# A minibinder at the strand edge of a leucine-responsive regulatory protein

The edge of a β-sheet poses an awkward chemical problem. Its backbone offers hydrogen bonds that almost any strand could satisfy, so recognition depends on the surrounding side chains. In the leucine-responsive regulatory protein of Microbulbifer, those form a patchwork of hydrophobic, polar and charged groups along a strand and a neighbouring helix.

Target sequence: MKIDRHNLKILQALQTNARISNLNLSEQIGLSESACLARVKRLTSERYIREFHAEVNLDKVRHAEFYVNVALKRQDARTSESFRRAINEIPQIVSCVKMSGEFDYMLRFVCPDAADFNQVSEQLLANEDAAISRMTSHLVIEKTKPFTGYPLELLFQD

Starting 65-residue minibinder: GWMRIVLTLRIQGKERTVVLLYDKDDPPTARKANRVLDTTLEAFQKRAAKHPDGEVILIIEDLDN

Co-folded model of the target and the binder:
């Protein structure tokens, strides 16, 4: 399947409102309902659309959020696999990316409070299977630009 | 003005650092950061006391006026 202008507009619309009706989506894109539905089905089956998630408003909930830079003791595939396995067991860790540079990974923690964060972080640092040498944590003070979607017109350029 | 607080725990060749950078003239933000500082300092001091090589390092900087 080719990513033409209609598919791009479909992805943009769904990125903003995943609960948009097929009727409203088809009208917005300029397609028949059946053509729009077929395109959404193909985008999903070809994994351009992976999943739909609700964004929970954490402003309504007491929490503490940290971004944590992690340096591992060793740089090899076995060590990285052990680290990834260890963090996958921790529900407070809501995302992890591997980076180039001084640190190997950046983790995003969302915890009920700082006491919970410190307990989980200490347990992770002490876990020899995780092979962590350094952890540097930054408290999130304010979320100044929320995620509202990827810049798809820039990313799907030929 | 802005405050920068860096709290580091060193034990057994490992290091855990918590950095707080916040506007001390915004009371809700300052209260949140101070609760994190107090909780973290207590946890680090407890952990460091259990190890002969344990260290807790606290650096406080007032970045503005």
């Amino acid at each position: 399947m080719k990513i033409d202008r209609h598919n791009l507009k479909i992805l943009q619309a769904l990125q903003t409102n995943a609960r948009i009706s097929n009727l409203n989506l088809s009208e917005q894109i300029g397609l028949s309902e059946s053509a729009c539905l077929a395109r959404v089905k193909r985008l999903t089956s070809e994994r351009y659309i992976r999943e739909f998630h609700a964004e929970v408003n954490l402003d309504k909930v007491r929490h503490a959020e940290f971004y944590v830079n992690v340096a591992l003791k060793r740089q090899d595939a076995r060590t990285s696999e052990s680290f990834r396995r260890a963090i996958n067991e921790i529900p407070q860790i809501v995302s992890c990316v591997k980076m180039s540079g001084e640190f190997d990974y950046m983790l995003r923690f969302v915890c009920p409070d700082a006491a919970d964060f410190n307990q989980v972080s200490e347990q992770l640092l002490a876990n020899e299977d995780a092979a962590i040498s350094r952890m540097t944590s930054h408290l999130v003070i304010e979320k100044t630009k929320p995620f509202t979607g990827y810049p798809l017109e820039l990313l799907f350029q030929d | 003005g802005w405050m920068r607080i860096v709290l580091t725990l060193r034990i057994q060749g490992k290091e855990r650092t918590v950095v707080l950078l916040y506007d001390k003239d915004d009371p809700p933000t300052a209260r949140k950061a101070n609760r994190v500082l107090d909780t973290t300092l207590e946890a680090f001091q407890k952990r460091a006391a259990k190890h002969p090589d344990g260290e807790v390092i606290l650096i406080i900087e007032d970045l503005d006026n």

The structures and outcomes described here are all computed predictions, untested by experiment. In the starting model, the binder's second strand paired with target residues S133 to L139, while its first helix lay against the target helix carrying A114, N118 and E122. Each round mutated the best design so far, the incumbent.

## The helix face and the paired strand

Round 1 made K32Y in the binder's helix, where lysine had only grazed target H63, L139 and V140. The mutation appeared beneficial to predicted binding and was carried forward. The tyrosine settled against L139, probably because a ring offers leucine a broader nonpolar surface than a flexible, charged chain does.

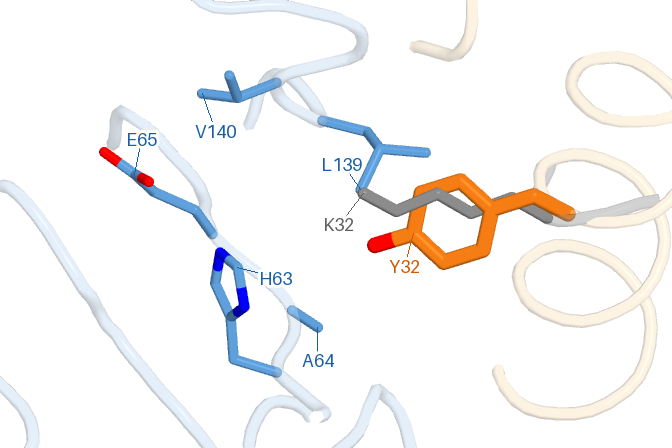
K32Y beside target H63, L139 and V140, with the old side chain gray, the new one orange and target residues blue. Only one of the repeated predictions is pictured each time, with dashes for its possible hydrogen bonds; the text counts only contacts that most of the models share.

Round 2 combined K14R and T39L. On the second strand, K14 had leaned on target L125, hydrogen-bonded to its backbone and formed a salt bridge with E128, close to the like charge of K73. Binder T39 had rested on target A114 and A115. For modelled binding, the pair was harmful and was dropped. Arginine kept the lysine's contacts and added others, whereas leucine barely reached the alanines. That loosening may have been the cost, but neither mutation was tested alone.

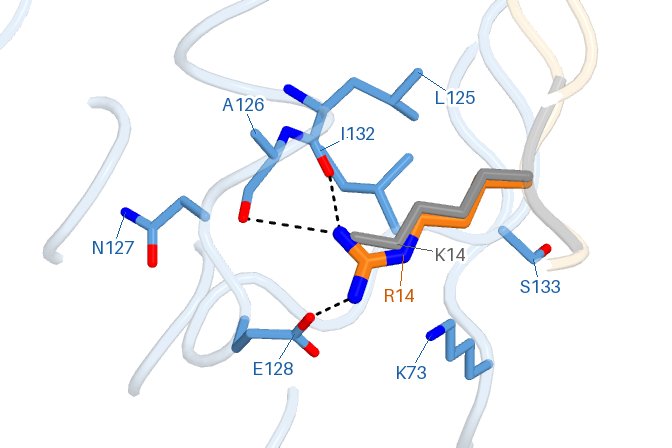
K14R among target K73, L125, A126 and E128.

Round 3 made K14A alone, shortening the lysine that had engaged target L125 and E128. In this variant the binder's predicted hold was weaker, so lysine stayed. Alanine still touched L125 but lost the hydrogen bond and salt bridge, which apparently outweighed any relief from repulsion by target K73.

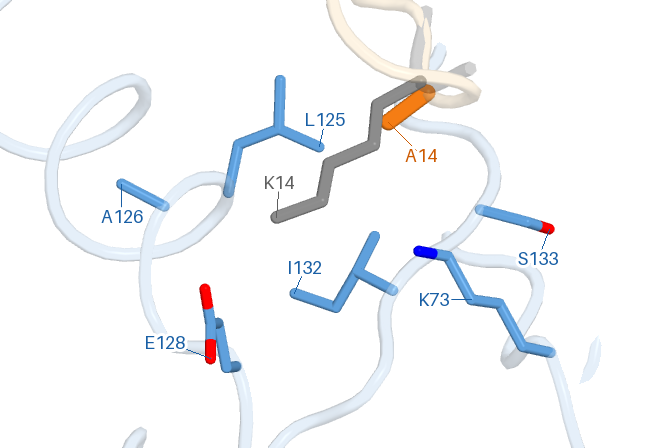
K14A with target K73, L125 and E128.

Round 4 paired E15S with R16W. Binder E15 had bonded backbone to backbone with target S133 and M135 and lain against R134. Binder R16 had hydrogen-bonded to target N118 and contacted S121, L125 and M135. The pair appeared severely detrimental to predicted binding and was discarded. The binder could not be placed reliably, leaving no contacts to interpret. Crowding by the rigid indole is plausible, though serine may share the blame.

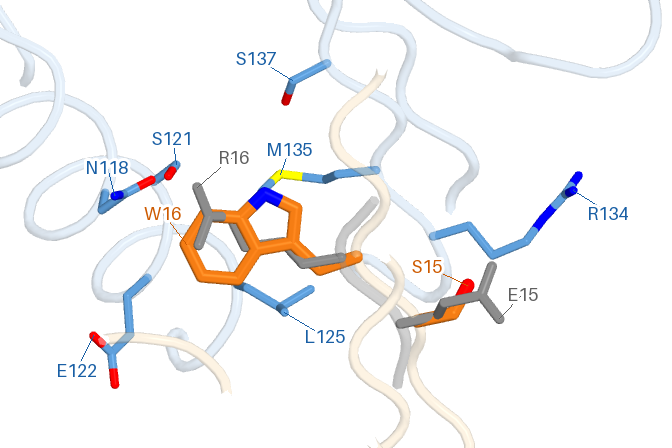
R16W and E15S near target N118, S121, L125, R134 and M135.

Round 5 introduced R16D, L20I and F44M. The arginine had spanned target N118 to L125, binder L20 had touched target L139, and binder F44 had brushed target N118 and E122. For computed binding, the set was essentially inconsequential and was not kept. Aspartate retained only L125, isoleucine still met L139, and methionine made no lasting contact. Unless the mutations offset one another, arginine contributed less than its contacts suggested.

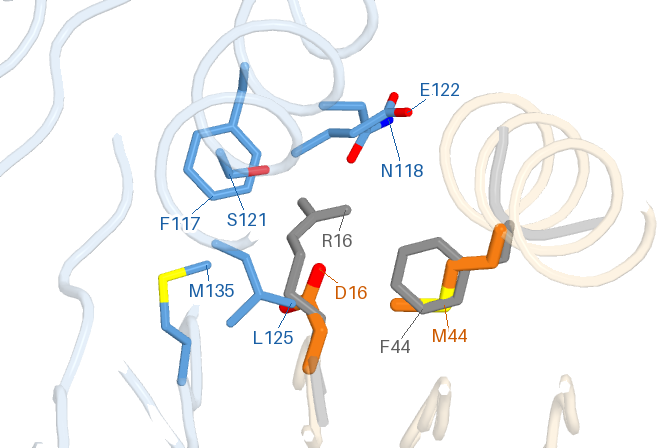
R16D and F44M near target N118, E122 and L125.

Round 6 tried T39S, at the threonine lying against target A114 and A115. The modelled hold was about unchanged, and the incumbent stood. Serine hydrogen-bonded to the A115 backbone, perhaps an even trade for the lost methyl group.

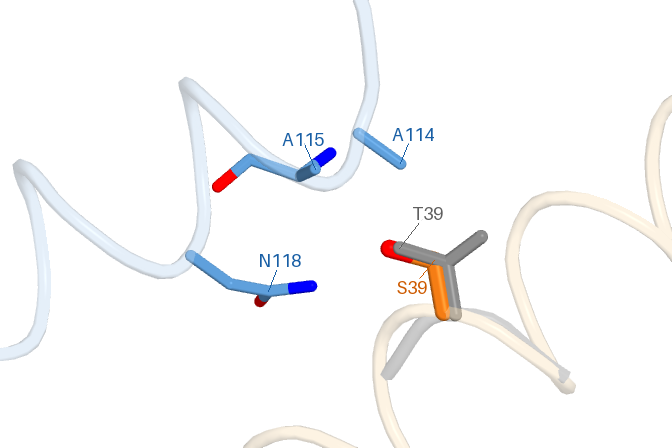
T39S beside target A114, A115 and N118.

Round 7 combined K14F, E15S and T29M. The lysine had engaged target L125 and E128, the glutamate R134 and its flanking backbone, and the threonine I141. Together the mutations appeared strongly detrimental to predicted binding and were rejected. Phenylalanine met L125 and S133 without lysine's polar bonds, serine kept the strand pairing but left R134, and methionine scarcely reached I141, which binder W2 now touched. Several losses probably added up.

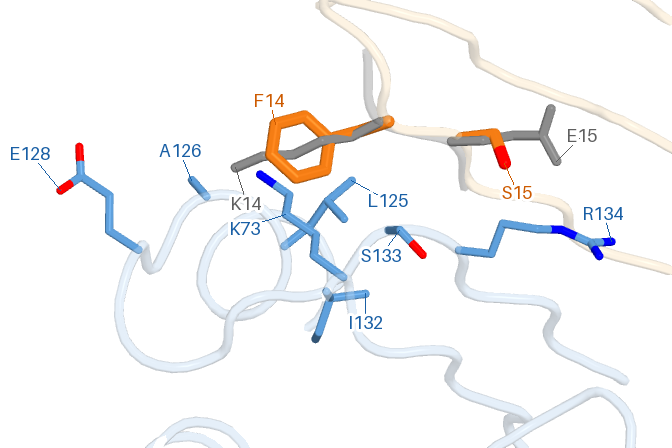
K14F and E15S with target L125, E128, S133 and R134.

## Around the target helix

Round 8 made I11Y and I60K, on the binder's first and third strands, where neither isoleucine had held a steady target contact. For predicted binding, the pair was beneficial and entered the incumbent. Tyrosine lay against target E122 and L125 and hydrogen-bonded to E122, while K60 stayed out of contact. Tyrosine's reach and hydroxyl offered the likelier explanation, although this round did not separate the mutations.

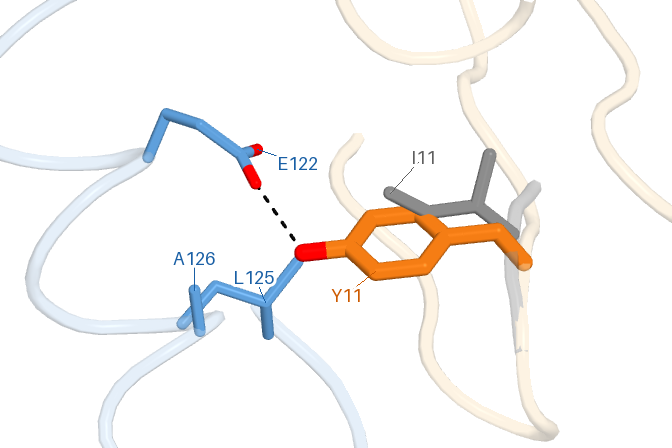
I11Y beside target E122, L125 and A126.

Round 9 brought L7A, V18L and R47Y. Binder L7 had made no lasting contact, V18 had skimmed target F66, F117, N118 and S137, and R47 had formed a salt bridge with target E122. The variant's computed hold was stronger, and all three mutations were retained. L18 now sat against S137, and Y47 stayed on E122 without the charge pair. The larger leucine may have filled spare room, but its effect was not isolated.

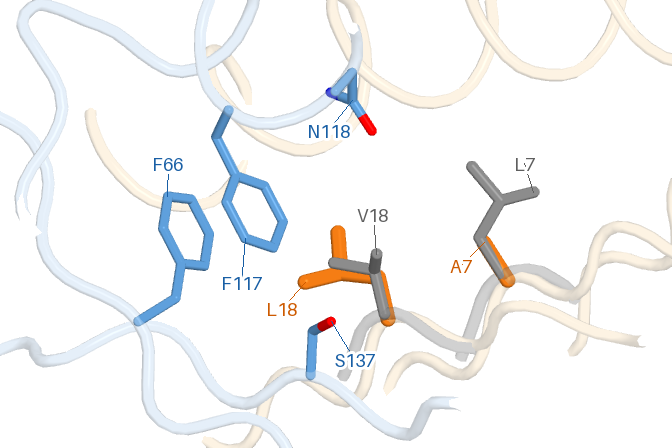
V18L and L7A, with target F66, F117, N118 and S137.

Round 10 combined Y11I, R16Q and L18Q. The tyrosine had engaged target E122 and L125, and the leucine S137. The arginine by now hydrogen-bonded to target N118 and S121 and paired with the charge of E122. The set appeared markedly detrimental to modelled binding and was dropped. Both I11 and Q16 lost E122, although Q16 still bonded to S121. Q18 made only glancing contacts, and binder T40 no longer pressed against N118. Placing an amide beside target F66 and F117 may have compounded the loss of tyrosine.

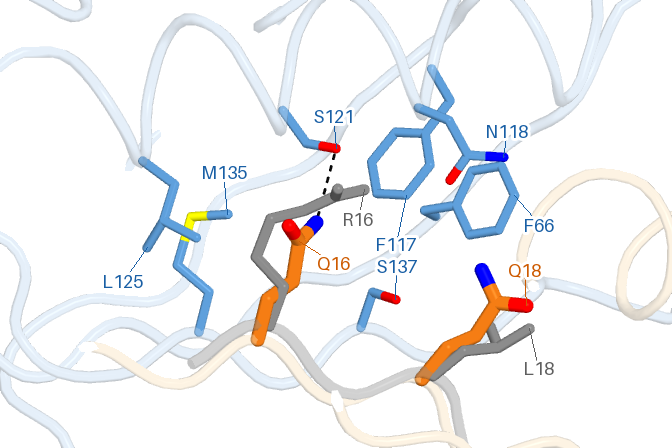
R16Q and L18Q among target F66, F117, S121, M135 and S137.

## Along the second strand and its surroundings

Round 11 made E15Y, where glutamate had paired with the target strand and lain along R134. For predicted binding, the mutation was inconsequential, and glutamate stayed. Tyrosine preserved both the backbone bonds and the R134 contact, suggesting that a negative charge was unnecessary here.

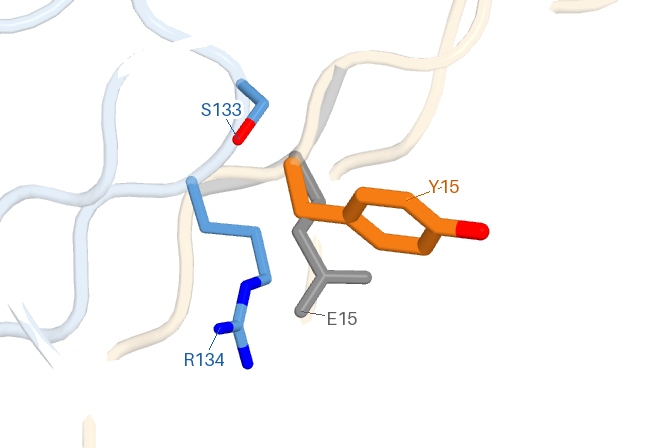
E15Y beside target S133 and R134.

Round 12 paired K14T with V19M. In this incumbent the lysine touched target K73 and L125 and bonded to the L125 backbone, while the valine paired with target S137 and touched H138. The variant's predicted hold was far weaker, and it was discarded. Methionine kept valine's contacts and added target T136, but threonine lost the hydrogen bond, and binder Y11 came away from target E122. A new salt bridge from binder E15 to target R134 apparently could not offset those losses along the helix.

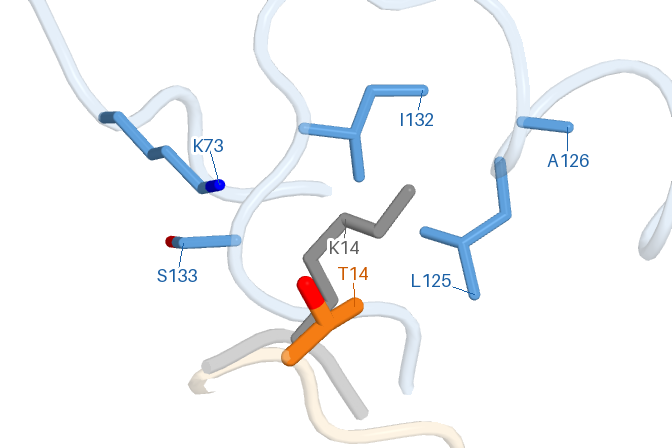
K14T near target K73, L125 and S133.

Round 13 made A7L, at a position without steady target contact, and Y47E, where the ring had rested on target E122. The pair appeared inconsequential for computed binding and was not adopted. Leucine remained out of contact, and glutamate lay against E122 despite their like charges. Charge at binder position 47 seemed to matter little.

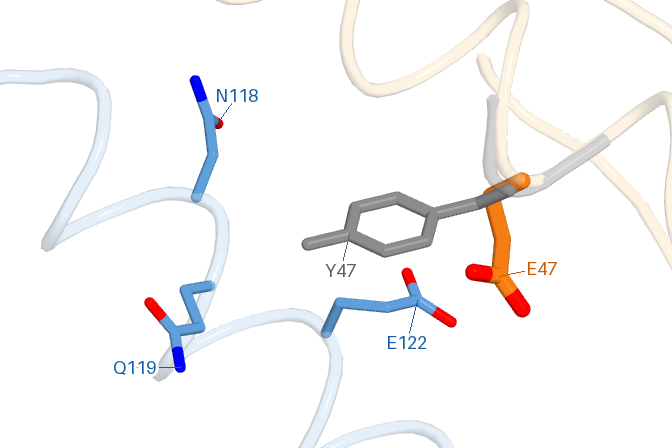
Y47E with target N118, Q119 and E122.

Round 14 tested R16M, replacing the arginine bonded to target N118, S121 and E122. For modelled binding, it made little difference, and arginine remained. Methionine lay along S121, E122 and L125. Nearby, binder L18 gained target F66 and binder Y47 bonded to the N118 backbone, although Y11 lost its packing against E122. Nonpolar contact and these adjustments may have compensated for the missing polar bonds.

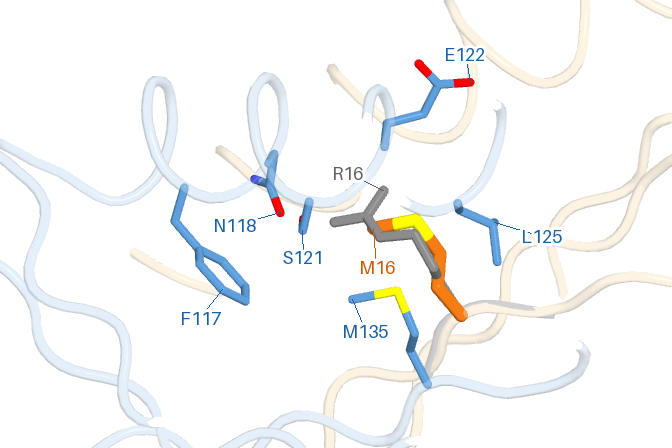
R16M among target N118, S121, E122 and L125.

## The first strand and the surface facing target E122

Round 15 made W2E, at a first-strand tryptophan with no persistent target contact. The binder's expected hold was essentially unchanged, and the incumbent stood. Glutamate made no contact either, as would suit a position outside the interface.

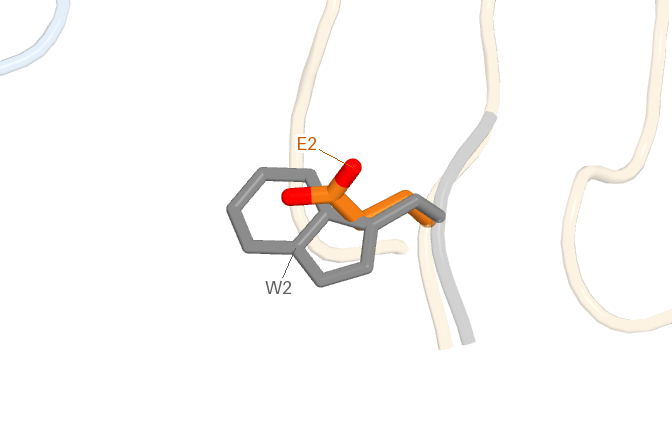
W2E, with no target residue near enough to be drawn.

Round 16 made Y11F, at the tyrosine that touched target L125 and hydrogen-bonded to E122. The mutation appeared detrimental to predicted binding and was rejected. Phenylalanine kept L125 but lost E122, and binder R16 lost its bond to target S121 and its packing against E122. Since only the hydroxyl had been removed, it probably anchored the ring and helped organize its neighbours.

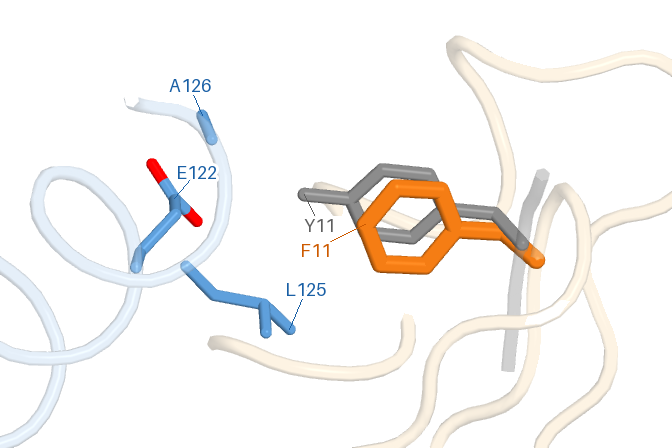
Y11F beside target E122, L125 and A126.

Round 17 replaced both tyrosines touching target E122, through Y11I and Y47I. For computed binding, this was harmful, and neither was kept. I47 still rested on E122, whereas I11 only brushed it and lost target L125. That pointed to position 11 as the likelier source of the loss.

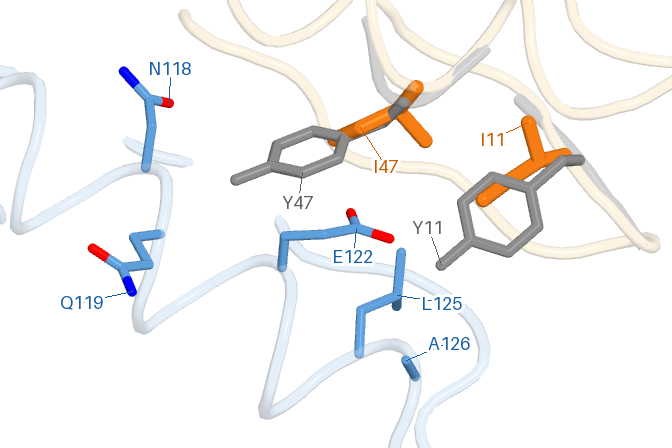
Y11I and Y47I around target N118, E122 and L125.

Round 18 put polar residues at the same E122-facing positions, with Y11Q and Y47H. The predicted hold was weaker, so the tyrosines stayed. Histidine hydrogen-bonded to target E122, but glutamine found no steady partner and binder R16 lost its salt bridge. A bond from position 47 seemingly could not replace what Y11 supplied.

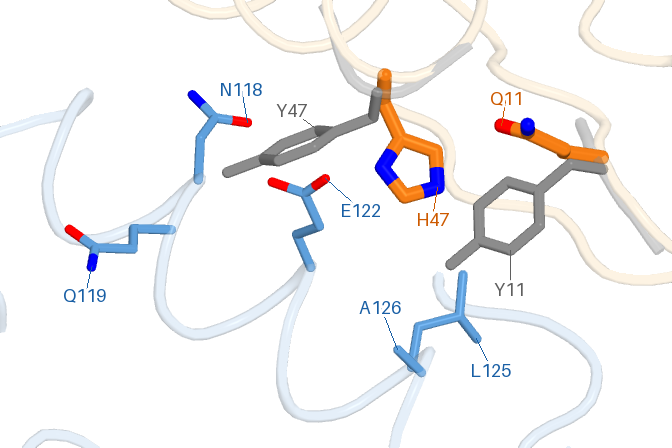
Y47H and Y11Q around target Q119, E122 and L125.

Round 19 combined E15Q, Y22F and Y47R. Binder E15 had paired with the target strand beside R134, Y22 no longer held a steady contact, and Y47 had touched target E122. The set appeared inconsequential for modelled binding and was not carried forward. Glutamine kept glutamate's contacts, phenylalanine made none, and arginine restored the salt bridge to E122, again suggesting indifference to charge at position 47.

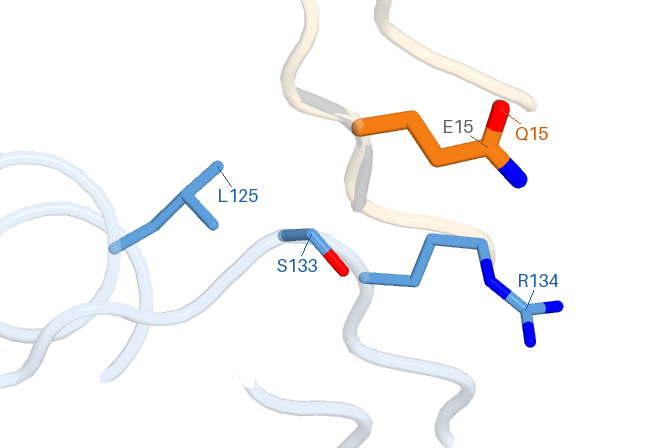
E15Q with target L125, S133 and R134.

## The whole interface

The best design overall came from round 9 and carried L7A, I11Y, V18L, K32Y, R47Y and I60K. Its predicted binding ranked far above that of the start, and its interface was modelled with confidence.

Final sequence: GWMRIVATLRYQGKERTLVLLYDKDDPPTARYANRVLDTTLEAFQKYAAKHPDGEVILIKEDLDN

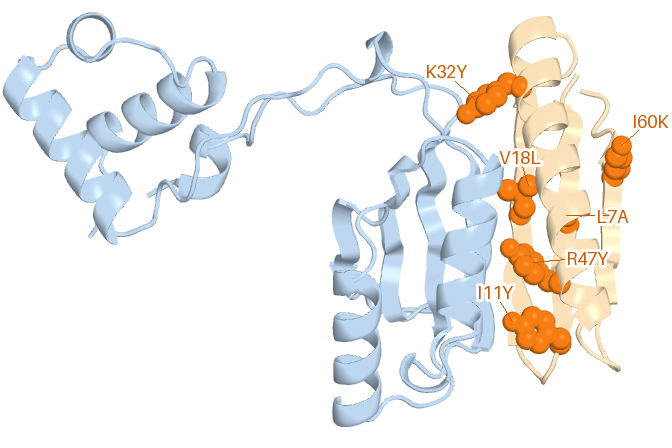
The final complex, with the target pale blue, the binder pale orange and side chains that differ from the start as orange spheres.

Against this target, the predictions favor a strand paired with target S133, M135 and S137 through the backbone of binder positions 15, 17 and 19, backed by side chains that reach the target helix. The clearest preferences are tyrosine at 11, to cover target L125 and bond to E122; lysine at 14, to reach the L125 backbone; and tyrosine over lysine at 32, against target L139. Leucine at 18 is probably favored, since reverting its companion mutations changed little, but it was never varied alone. Binder V36, against target F66, A114 and L139, and binder T40, bonded to target N118, also belong to the interface but were never mutated.

There is latitude elsewhere in the binder. Position 15 accepts side chains long enough to lie along target R134, 16 accepts methionine, 39 accepts serine, and 47 tolerates either charge. The predictions argue against removing the hydroxyl at 11 or shortening the lysine at 14. Serine at 15, tryptophan at 16, glutamine at 18 and leucine at 39 also warrant caution, though each fared poorly only in company with other mutations.